# Mutational analysis of a nanobody designed against Enterococcus TnpV

The surface that the nanobody covers on the Enterococcus TnpV protein is almost entirely helical. It is rich in acidic side chains, interspersed with leucines, glutamines and a tyrosine.

The target sequence, possibly a single domain, is: MNSQSIQLSNQKKYDQPLQDYGVIAKEYLKEKYLIQYTTLLTEGTLMEYLHELQTEAINQEMLLEEEMLQERSYPKTENPLVIEAHLKVIQSLAREQVITDLQIQIDNL

The starting nanobody is: EVQLVESGGGLVQPGGSLRLSCAASGFIFRLYAMSWVRQAPGKGLEWVAVIKQDGSDKDYVDSVKGRFTISRDNAKKSLYLQMNSLRAEDTAVYYCARVFSVSFFRRRPGGGVRGQGTLVTVSS

Folding the sequences together gives this model.
Amino acid sequence: MNSQSIQLSNQKKYDQPLQDYGVIAKEYLKEKYLIQYTTLLTEGTLMEYLHELQTEAINQEMLLEEEMLQERSYPKTENPLVIEAHLKVIQSLAREQVITDLQIQIDNL
Amino acid sequence: EVQLVESGGGLVQPGGSLRLSCAASGFIFRLYAMSWVRQAPGKGLEWVAVIKQDGSDKDYVDSVKGRFTISRDNAKKSLYLQMNSLRAEDTAVYYCARVFSVSFFRRRPGGGVRGQGTLVTVSS
């Protein structure tokens, strides 16, 4: 599985612009760990790593939201505004935890 | 594409030993914590062990402490589990997993990227 076609496929995957968590990861790594940032850049692995972190962060947020919904029952109401506010709180808490986990992952480099 | 391929499982008598291996590809192995999880017949996934990126920090579920050793070789992109003093309750499919958040993964070991597994059967 070490063929050139696998390498080229991975490079095309990582040509896409970073979004949301990927941008956060990039800025955190660059601001706090410039030497590590530069090493990954010169090794040609920076964008691969940042895209991997972006994907992991998105998946982690989904799992945390699922966990929090199980622990924090829906409000006993049919009011859609109250239900939406509950979901937004869960999303915000999950996002805060994901950003923390992302920073810890980078700190452990 | 991320791939994790486990090997080294088999049939062993109680008190015996096995060494599991996991070959990783499709990601930058040295940058991720790695873990072993297992699923006994008819049961859910159980976190077994975790090892941080440089191999220095390791942790284990209480039931395997002193008997199992997790290790990694970043140059070979490989993860290992040395299992000694095996017991019938260690019978399970063992999976290699890539970890994003260690604390969350220990609570929810099904949330990570994992391989197809290797069967370990401990029986007389």
């Amino acid at each position: 599985m070490n063929s050139q076609s696998i390498q080229l496929s991975n490079q095309k995957k990582y040509d896409q612009p970073l979004q949301d968590y990927g941008v956060i990861a990039k800025e955190y790594l660059k601001e706090k760990y410039l030497i590590q940032y530069t090493t990954l850049l010169t090794e040609g692995t920076l964008m691969e790593y940042l895209h991997e972190l972006q994907t992991e962060a998105i998946n982690q947020e989904m799992l945390l939201e699922e966990e929090m919904l199980q622990e924090r029952s829906y409000p006993k109401t049919e009011n859609p505004l109250v239900i939406e506010a509950h979901l937004k709180v869960i999303q915000s808490l999950a996002r805060e935890q994901v950003i923390t986990d992302l920073q810890i992952q980078i700190d452990n480099l | 594409e991320v791939q994790l391929v486990e090997s080294g499982g088999g049939l062993v008598q109680p008190g015996g030993s096995l060494r599991l291996s996991c070959a990783a590809s499709g990601f930058i192995f040295r940058l991720y914590a790695m873990s072993w999880v297992r699923q006994a017949p008819g049961k859910g996934l159980e976190w077994v062990a975790v090892i941080k990126q440089d191999g220095s920090d390791k942790d284990y579920v209480d039931s395997v402490k002193g008997r199992f050793t997790i290790s990694r070789d970043n140059a070979k992109k490989s993860l290992y589990l040395q299992m000694n003093s095996l017991r019938a309750e260690d019978t399970a499919v063992y999976y290699c997993a890539r970890v994003f958040s260690v604390s969350f993964f220990r609570r929810r070991p099904g949330g990570g990227v994992r391989g197809q597994g290797t069967l370990v059967t401990v029986s007389s």

All structures and binding outcomes here are computed predictions, not experimental measurements. Each mutant is made from and compared with the template, the best design so far. Numbering runs sequentially along each chain and follows no antibody scheme; mutations always belong to the binder.

## 1. Tyr32Val and Phe100Arg

Tyr32, in CDR1, lies against target Tyr49 and hydrogen-bonds to Glu52. Phe100, in CDR3, contacts target Glu56, Ala57, Gln60, Asp101 and Leu102. The predicted effect of replacing both is a large reduction in binding. No reliable pose emerges, plausibly because aromatic packing is lost from both loops.

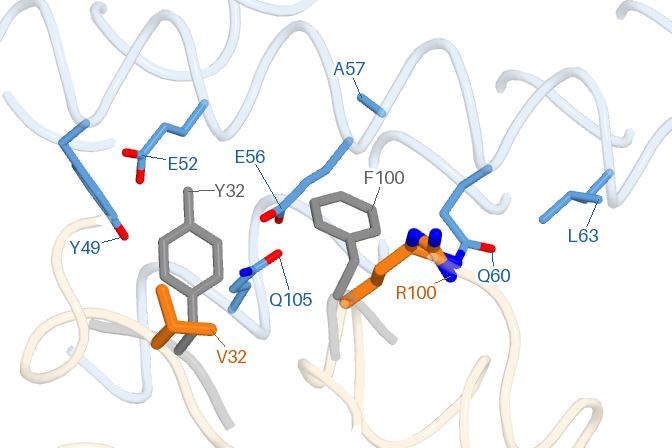
Tyr32Val and Phe100Arg, with old side chains gray, new ones orange, and target residues, including Tyr49, Glu52 and Glu56, blue. The close-ups each come from a single predicted structure, whose polar contacts are dashed; some don't hold up in repeat predictions, and the text doesn't count them.

## 2. Arg108Tyr

Arg108, in CDR3, forms a salt bridge with target Glu66. Once tyrosine is introduced, the modelled interaction weakens. The binder cannot be placed confidently, but a neutral ring presumably suits this acidic patch less well.

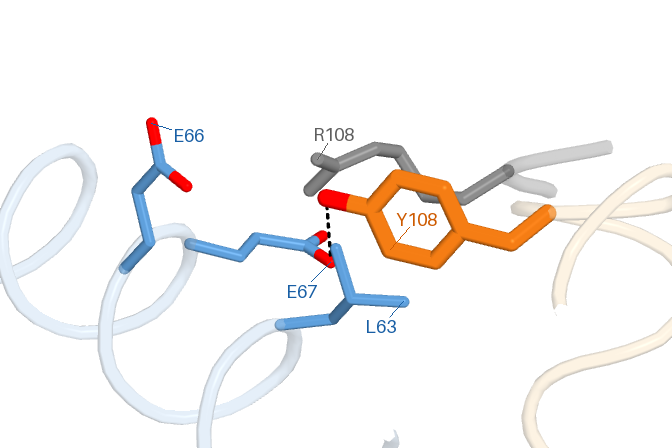
Arg108Tyr beside target Leu63, Glu66 and Glu67.

## 3. Leu31Phe and Ser101Met

Leu31, in CDR1, touches target Tyr49 and Leu109, and its backbone hydrogen-bonds to Gln105. Ser101, in CDR3, hydrogen-bonds to target Asp101. Given these mutations, binding is expected to be greatly diminished. The pose is uncertain; added bulk or loss of the serine hydroxyl could be responsible.

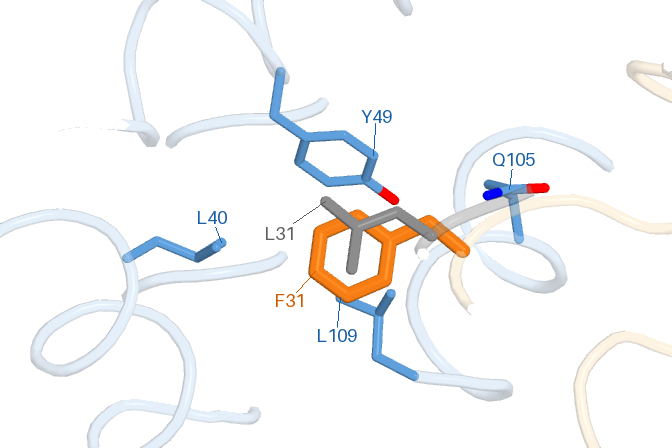
Leu31Phe among target Leu40, Tyr49, Gln105 and Leu109.

## 4. Leu31Ile and Phe100Trp

Leu31 rests on target Tyr49 and Leu109, while Phe100 spans the helical segments carrying target Ala57 and Leu102. Against the template, this mutant is predicted to be far worse. It has no dependable pose. Since both replacements remain hydrophobic, shape probably matters at one or both sites.

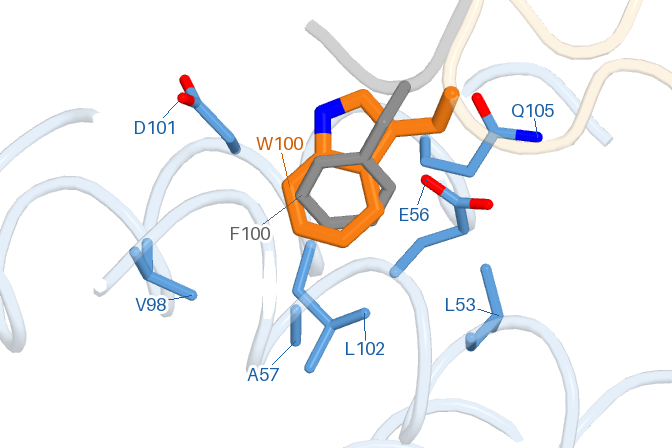
Phe100Trp among target Leu53, Ala57, Val98 and Leu102.

## 5. Leu31Met and Ser103Arg

Leu31 contacts target Tyr49 and Leu109, whereas Ser103, in CDR3, has no stable partner. Together the mutations are strongly favorable for predicted binding, and both enter the template. Met31 keeps the leucine's contacts and adds target Leu40, while Arg103 forms a salt bridge with target Asp101. Fuller packing and charge pairing may both contribute.

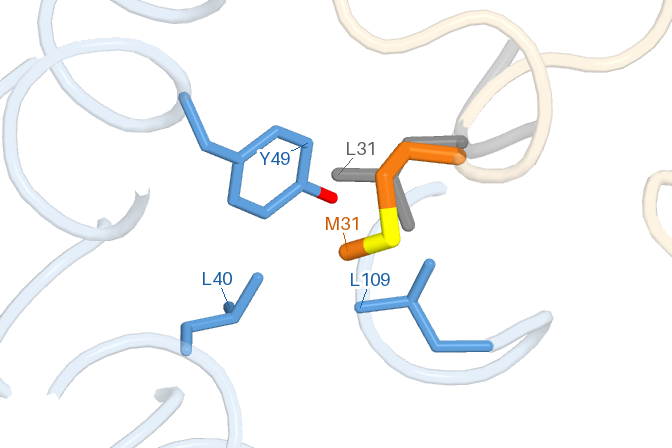
Leu31Met with target Leu40, Tyr49 and Leu109.

## 6. Met31Leu and Arg107Gly

Met31 sits against target Leu40, Tyr49 and Leu109, and Arg107, in CDR3, pairs with target Glu67. In a word, the prediction is worse. Leu31 retains the same partners, but glycine forfeits the salt bridge, although this mutant does not isolate the cost of that loss.

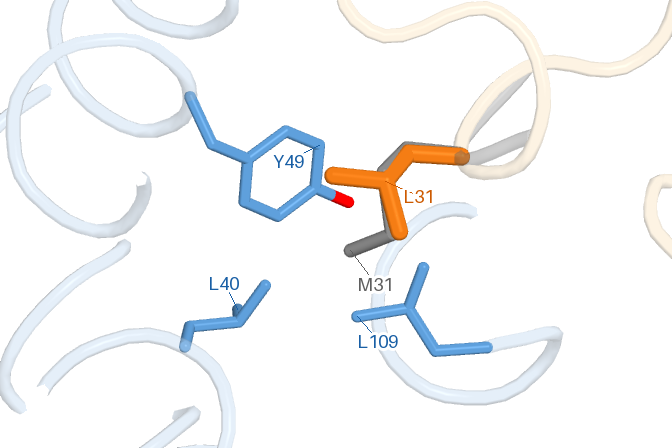
Met31Leu beside target Leu40, Tyr49 and Leu109.

## 7. Met31Leu

Here Met31 alone is changed, within the same hydrophobic patch. The computed effect on binding is a reduction. Leucine touches the same target residues and keeps the backbone bond to Gln105, so the contacts do not explain methionine's advantage.

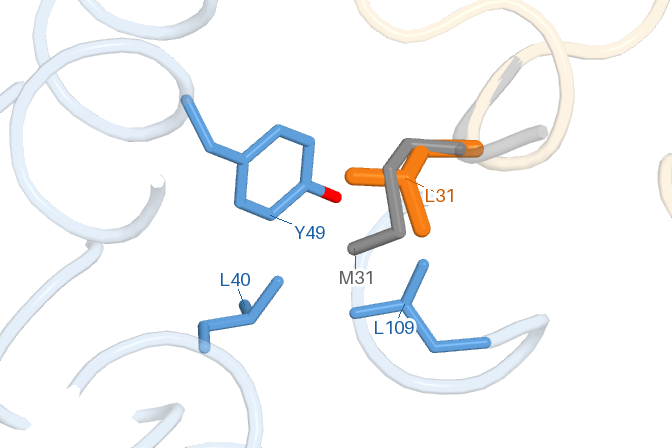
Met31Leu against target Leu40, Tyr49 and Leu109.

## 8. Met31Leu and Pro109Leu

The same reversion accompanies a change at Pro109, a CDR3 residue without lasting target contact. Once both are introduced, the predicted interaction weakens sharply. Leu31 misses target Leu40, and the new CDR3 leucine finds no partner. The loss exceeds that of Met31Leu alone, suggesting that proline helps shape the loop.

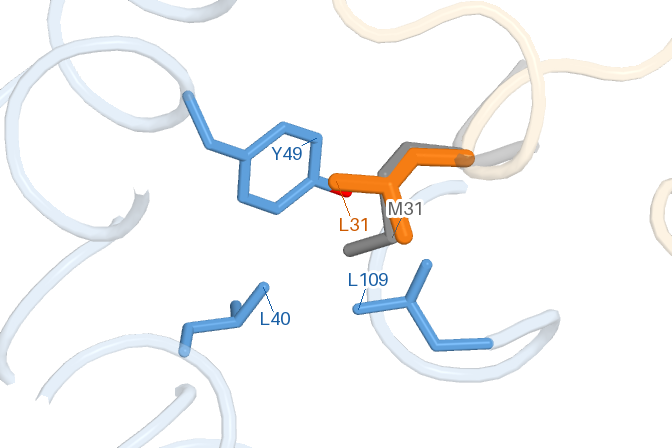
Met31Leu near target Leu40, Tyr49 and Leu109.

## 9. Arg30Asn and Ser101Asn

Arg30, in CDR1, pairs with target Glu43, and Ser101 hydrogen-bonds to target Asp101. Given two asparagines, much poorer binding is expected. The salt bridge disappears, although Asn101 keeps the hydrogen bond. Packing shifts elsewhere: Phe100 leaves target Leu53, and binder Phe104 exchanges target Gln60 for Gln97. The larger residue at 101 may displace CDR3.

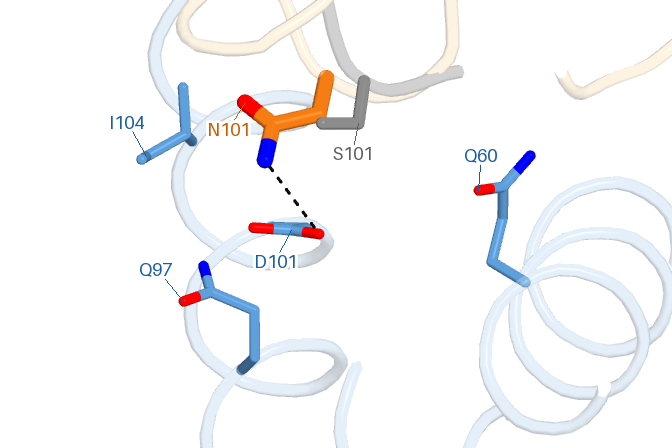
Ser101Asn with target Gln60, Gln97, Asp101 and Ile104.

## 10. Ile28Thr and Gln53Tyr

Ile28, in CDR1, contacts target Thr45, Glu48 and Tyr49; Gln53, in CDR2, touches target Asn108. Relative to the template, predicted binding is far worse. Thr28 trades its packing for hydrogen bonds to target Glu52, while Tyr53 lies against target Asn108 and Leu109, bonding to the latter's backbone. The lost packing or the bulky ring may outweigh these additions.

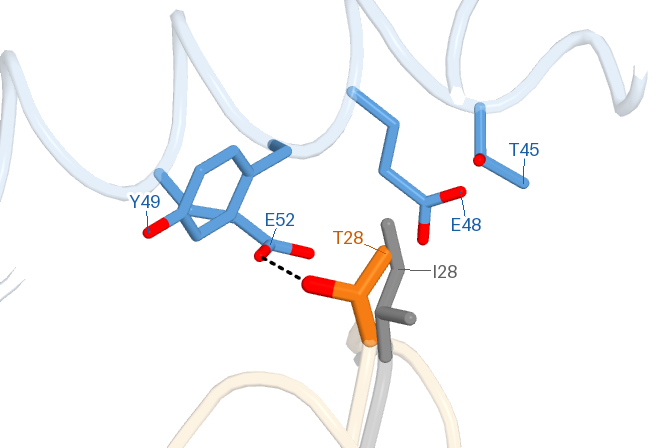
Ile28Thr beside target Thr45, Glu48, Tyr49 and Glu52.

## 11. Tyr32Trp

Tyr32 now touches target Tyr49, Glu52 and Leu53, with a hydrogen bond to Glu52. Tryptophan is favorable for modelled binding and is carried forward. It preserves that bond and covers target Glu52, Leu53, Glu56 and Gln105, although Phe100 loses contact with Leu53. The indole probably helps by combining a broader face with a hydrogen-bond donor.

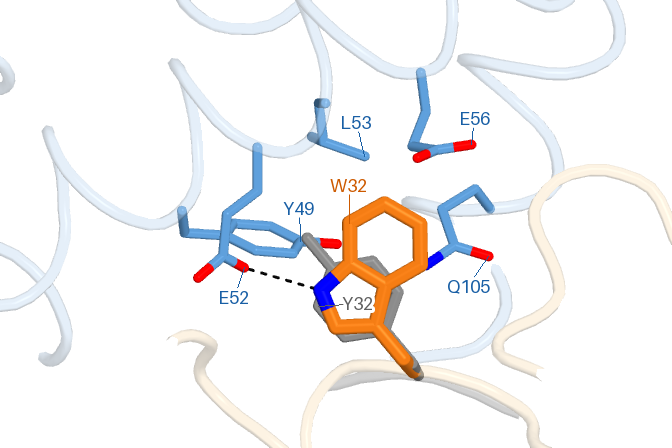
Tyr32Trp among target Tyr49, Glu52, Leu53, Glu56 and Gln105.

## 12. Val113Ile

Val113, in CDR3, only grazes target Glu56. The prediction is best summarized as neutral, and the template keeps valine. Isoleucine is just as peripheral, so its extra carbon probably has little to bury.

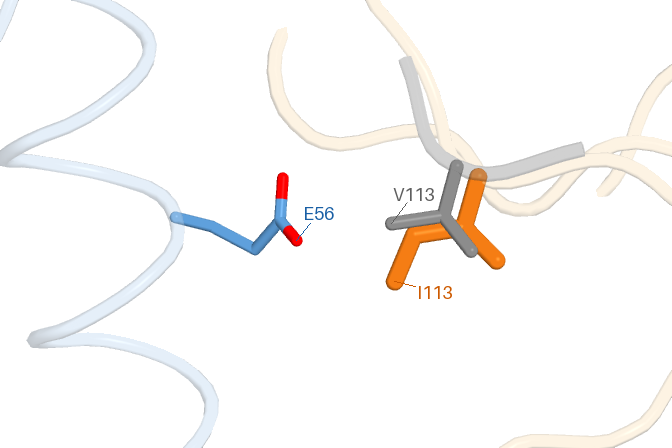
Val113Ile near target Glu56.

## 13. Arg30Asn

Arg30, the partner of target Glu43, is now replaced alone. The predicted effect is neutral, and arginine stays. Asn30 makes no persistent contact, so this salt bridge appears dispensable. That points to Ser101Asn as the liability in mutant 9, though the templates differ.

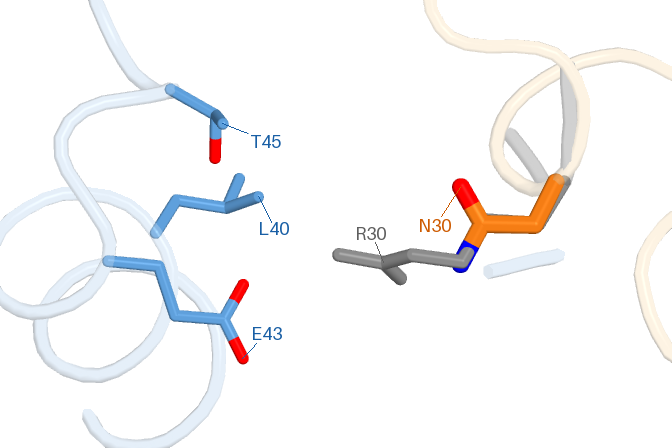
Arg30Asn near target Leu40, Glu43 and Thr45.

## 14. Met31Tyr

Met31 occupies the patch formed by target Leu40, Tyr49 and Leu109. With tyrosine introduced, the modelled interaction persists essentially unaltered, and methionine is retained. Tyr31 covers the patch and hydrogen-bonds to target Glu43 and Thr45, but loses the backbone bond to Gln105. These changes may offset one another.

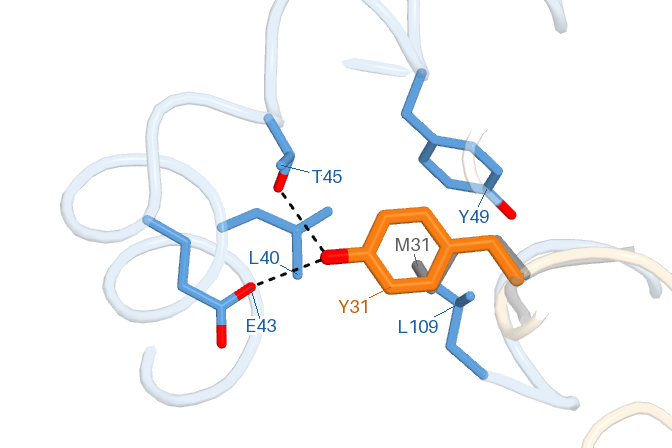
Met31Tyr with target Leu40, Glu43, Thr45, Tyr49 and Leu109.

## 15. Phe27Asn and Phe100Lys

Phe27, in CDR1, brushes target Glu48 and Glu52, whereas Phe100 packs extensively around target Ala57 and Leu102. Given this pair, binding is expected to fall steeply. Asn27 remains marginal, Lys100 retains only target Glu56, and Trp32 loses its bond to target Glu52. Lost aromatic packing at 100 is a likely cause, though Phe27 may also support CDR1.

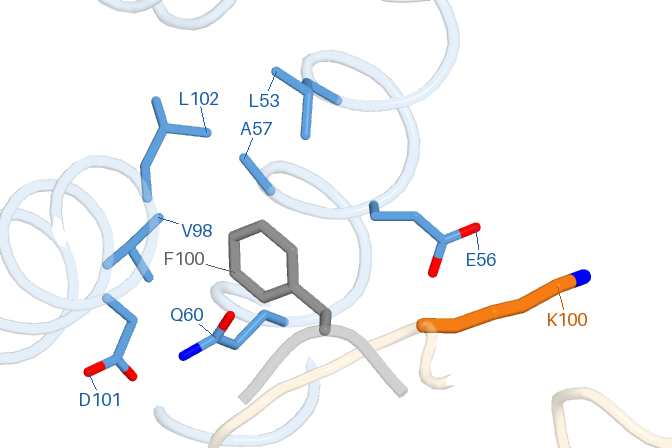
Phe100Lys among target Glu56, Ala57, Gln60, Asp101 and Leu102.

## 16. Trp32Tyr and Pro109Gly

Trp32 covers target Glu52, Leu53, Glu56 and Gln105; Pro109 has no regular partner. Compared with the template, the computed result is far worse. Tyr32 holds only Glu52, and Phe100 exchanges target Asp101 for Leu53. A smaller ring and a looser CDR3 may both contribute.

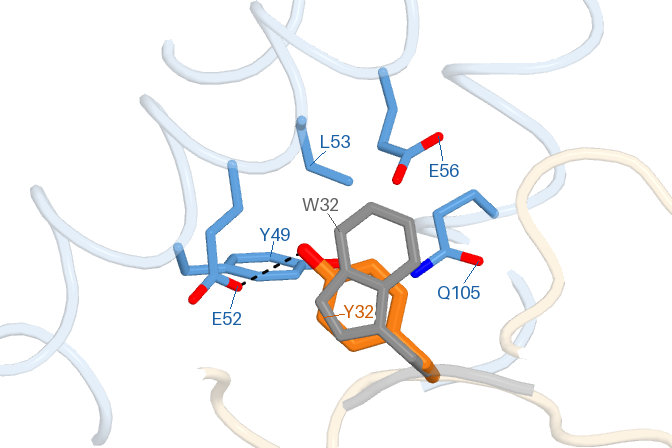
Trp32Tyr beside target Glu52, Leu53, Glu56 and Gln105.

## 17. Ile28Thr and Gly111Ala

Ile28 touches target Thr45, Glu48 and Tyr49, with a backbone bond to Glu52. The backbone of Gly111, in CDR3, bonds to target Asn59. The pair is favorable for predicted binding and joins the template. Thr28 packs against target Glu48, Tyr49 and Glu52 and adds a side-chain bond to Glu52, while Trp32 gains target Tyr49. Ala111 merely skims target Asn59 and Leu63. The new hydroxyl plausibly helps, but neither mutation is tested alone.

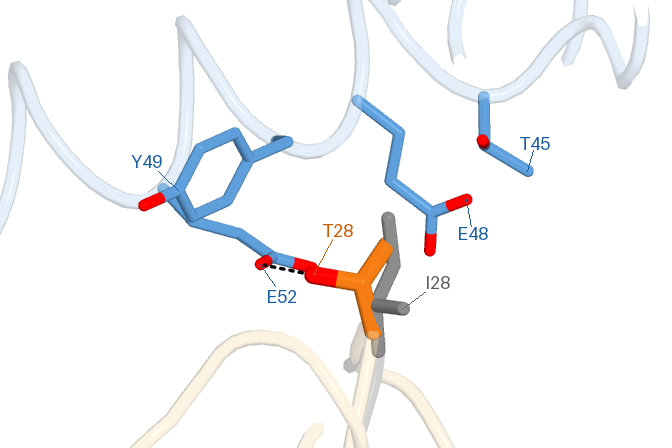
Ile28Thr with target Thr45, Glu48, Tyr49 and Glu52.

## 18. Gln53Tyr and Val99Leu

Gln53 hydrogen-bonds to the side chain and backbone of target Gln105, which Val99, in CDR3, scarcely reaches. In short, predicted binding is worse. Tyr53 rests on target Asn108 and Leu109 without those bonds, Met31 also loses its bond to Gln105, and Leu99 stays marginal. Disruption of this polar network probably explains the decline.

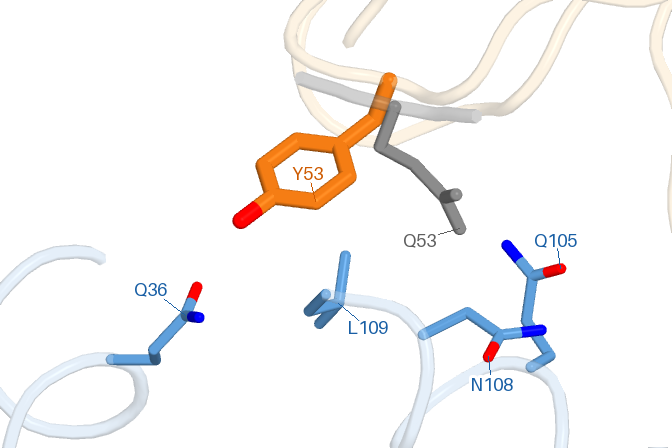
Gln53Tyr near target Gln105, Asn108 and Leu109.

## 19. Arg103Tyr and Arg107Leu

Arg103 and Arg107 form salt bridges with target Asp101 and Glu67, respectively. The predicted effect of replacing them is a reduction in binding. Neither new residue holds a target contact, consistent with an acidic surface that prefers positive partners.

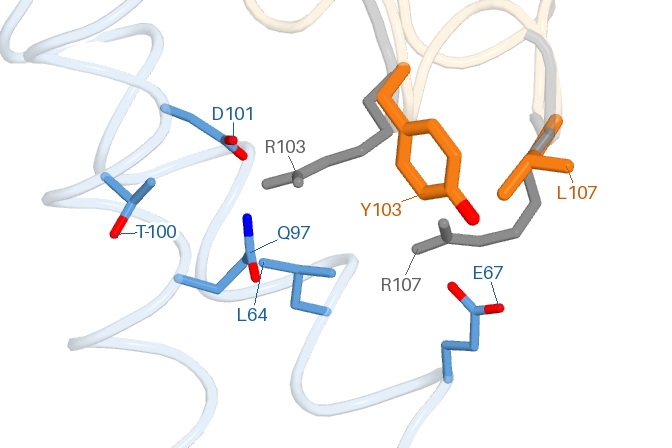
Arg103Tyr and Arg107Leu with target Leu64, Glu67, Gln97 and Asp101.

## The resulting design and the preferences of TnpV

The best design is mutant 17, which carries Ile28Thr, Leu31Met, Tyr32Trp, Ser103Arg and Gly111Ala. Its interface is modelled confidently, and it is predicted to bind far better than the starting nanobody.

Its sequence is: EVQLVESGGGLVQPGGSLRLSCAASGFTFRMWAMSWVRQAPGKGLEWVAVIKQDGSDKDYVDSVKGRFTISRDNAKKSLYLQMNSLRAEDTAVYYCARVFSVRFFRRRPGAGVRGQGTLVTVSS

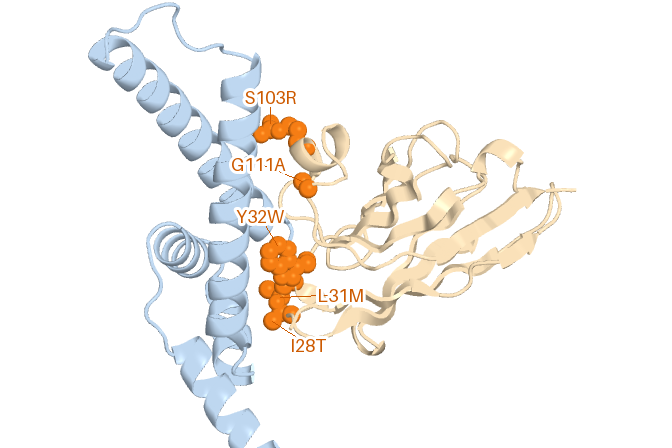
The final complex, with the target pale blue, the binder pale orange, and side chains that differ from the start as orange spheres.

The predictions favor an interface built on binder positions 31, 32 and 100. Methionine, or equally tyrosine, suits position 31 against target Leu40, Tyr49 and Leu109. Tryptophan is preferred at 32, where it both packs and bonds to target Glu52. Phenylalanine appears best kept at 100, since every mutant replacing it fares far worse, although each carries a second mutation.

Around this core, the predictions favor compact hydrogen-bonding residues: Thr28 for target Glu52, Gln53 for target Gln105, and Ser101 for target Asp101. Binder arginines at 103, 107 and 108 complement target Asp101 and Glu67, whereas positions 30 and 113 tolerate the changes tried. On evidence drawn largely from paired mutations, a designer should avoid removing these CDR3 charges, enlarging binder residues 53 or 101, or replacing Pro109, which may matter without touching the target.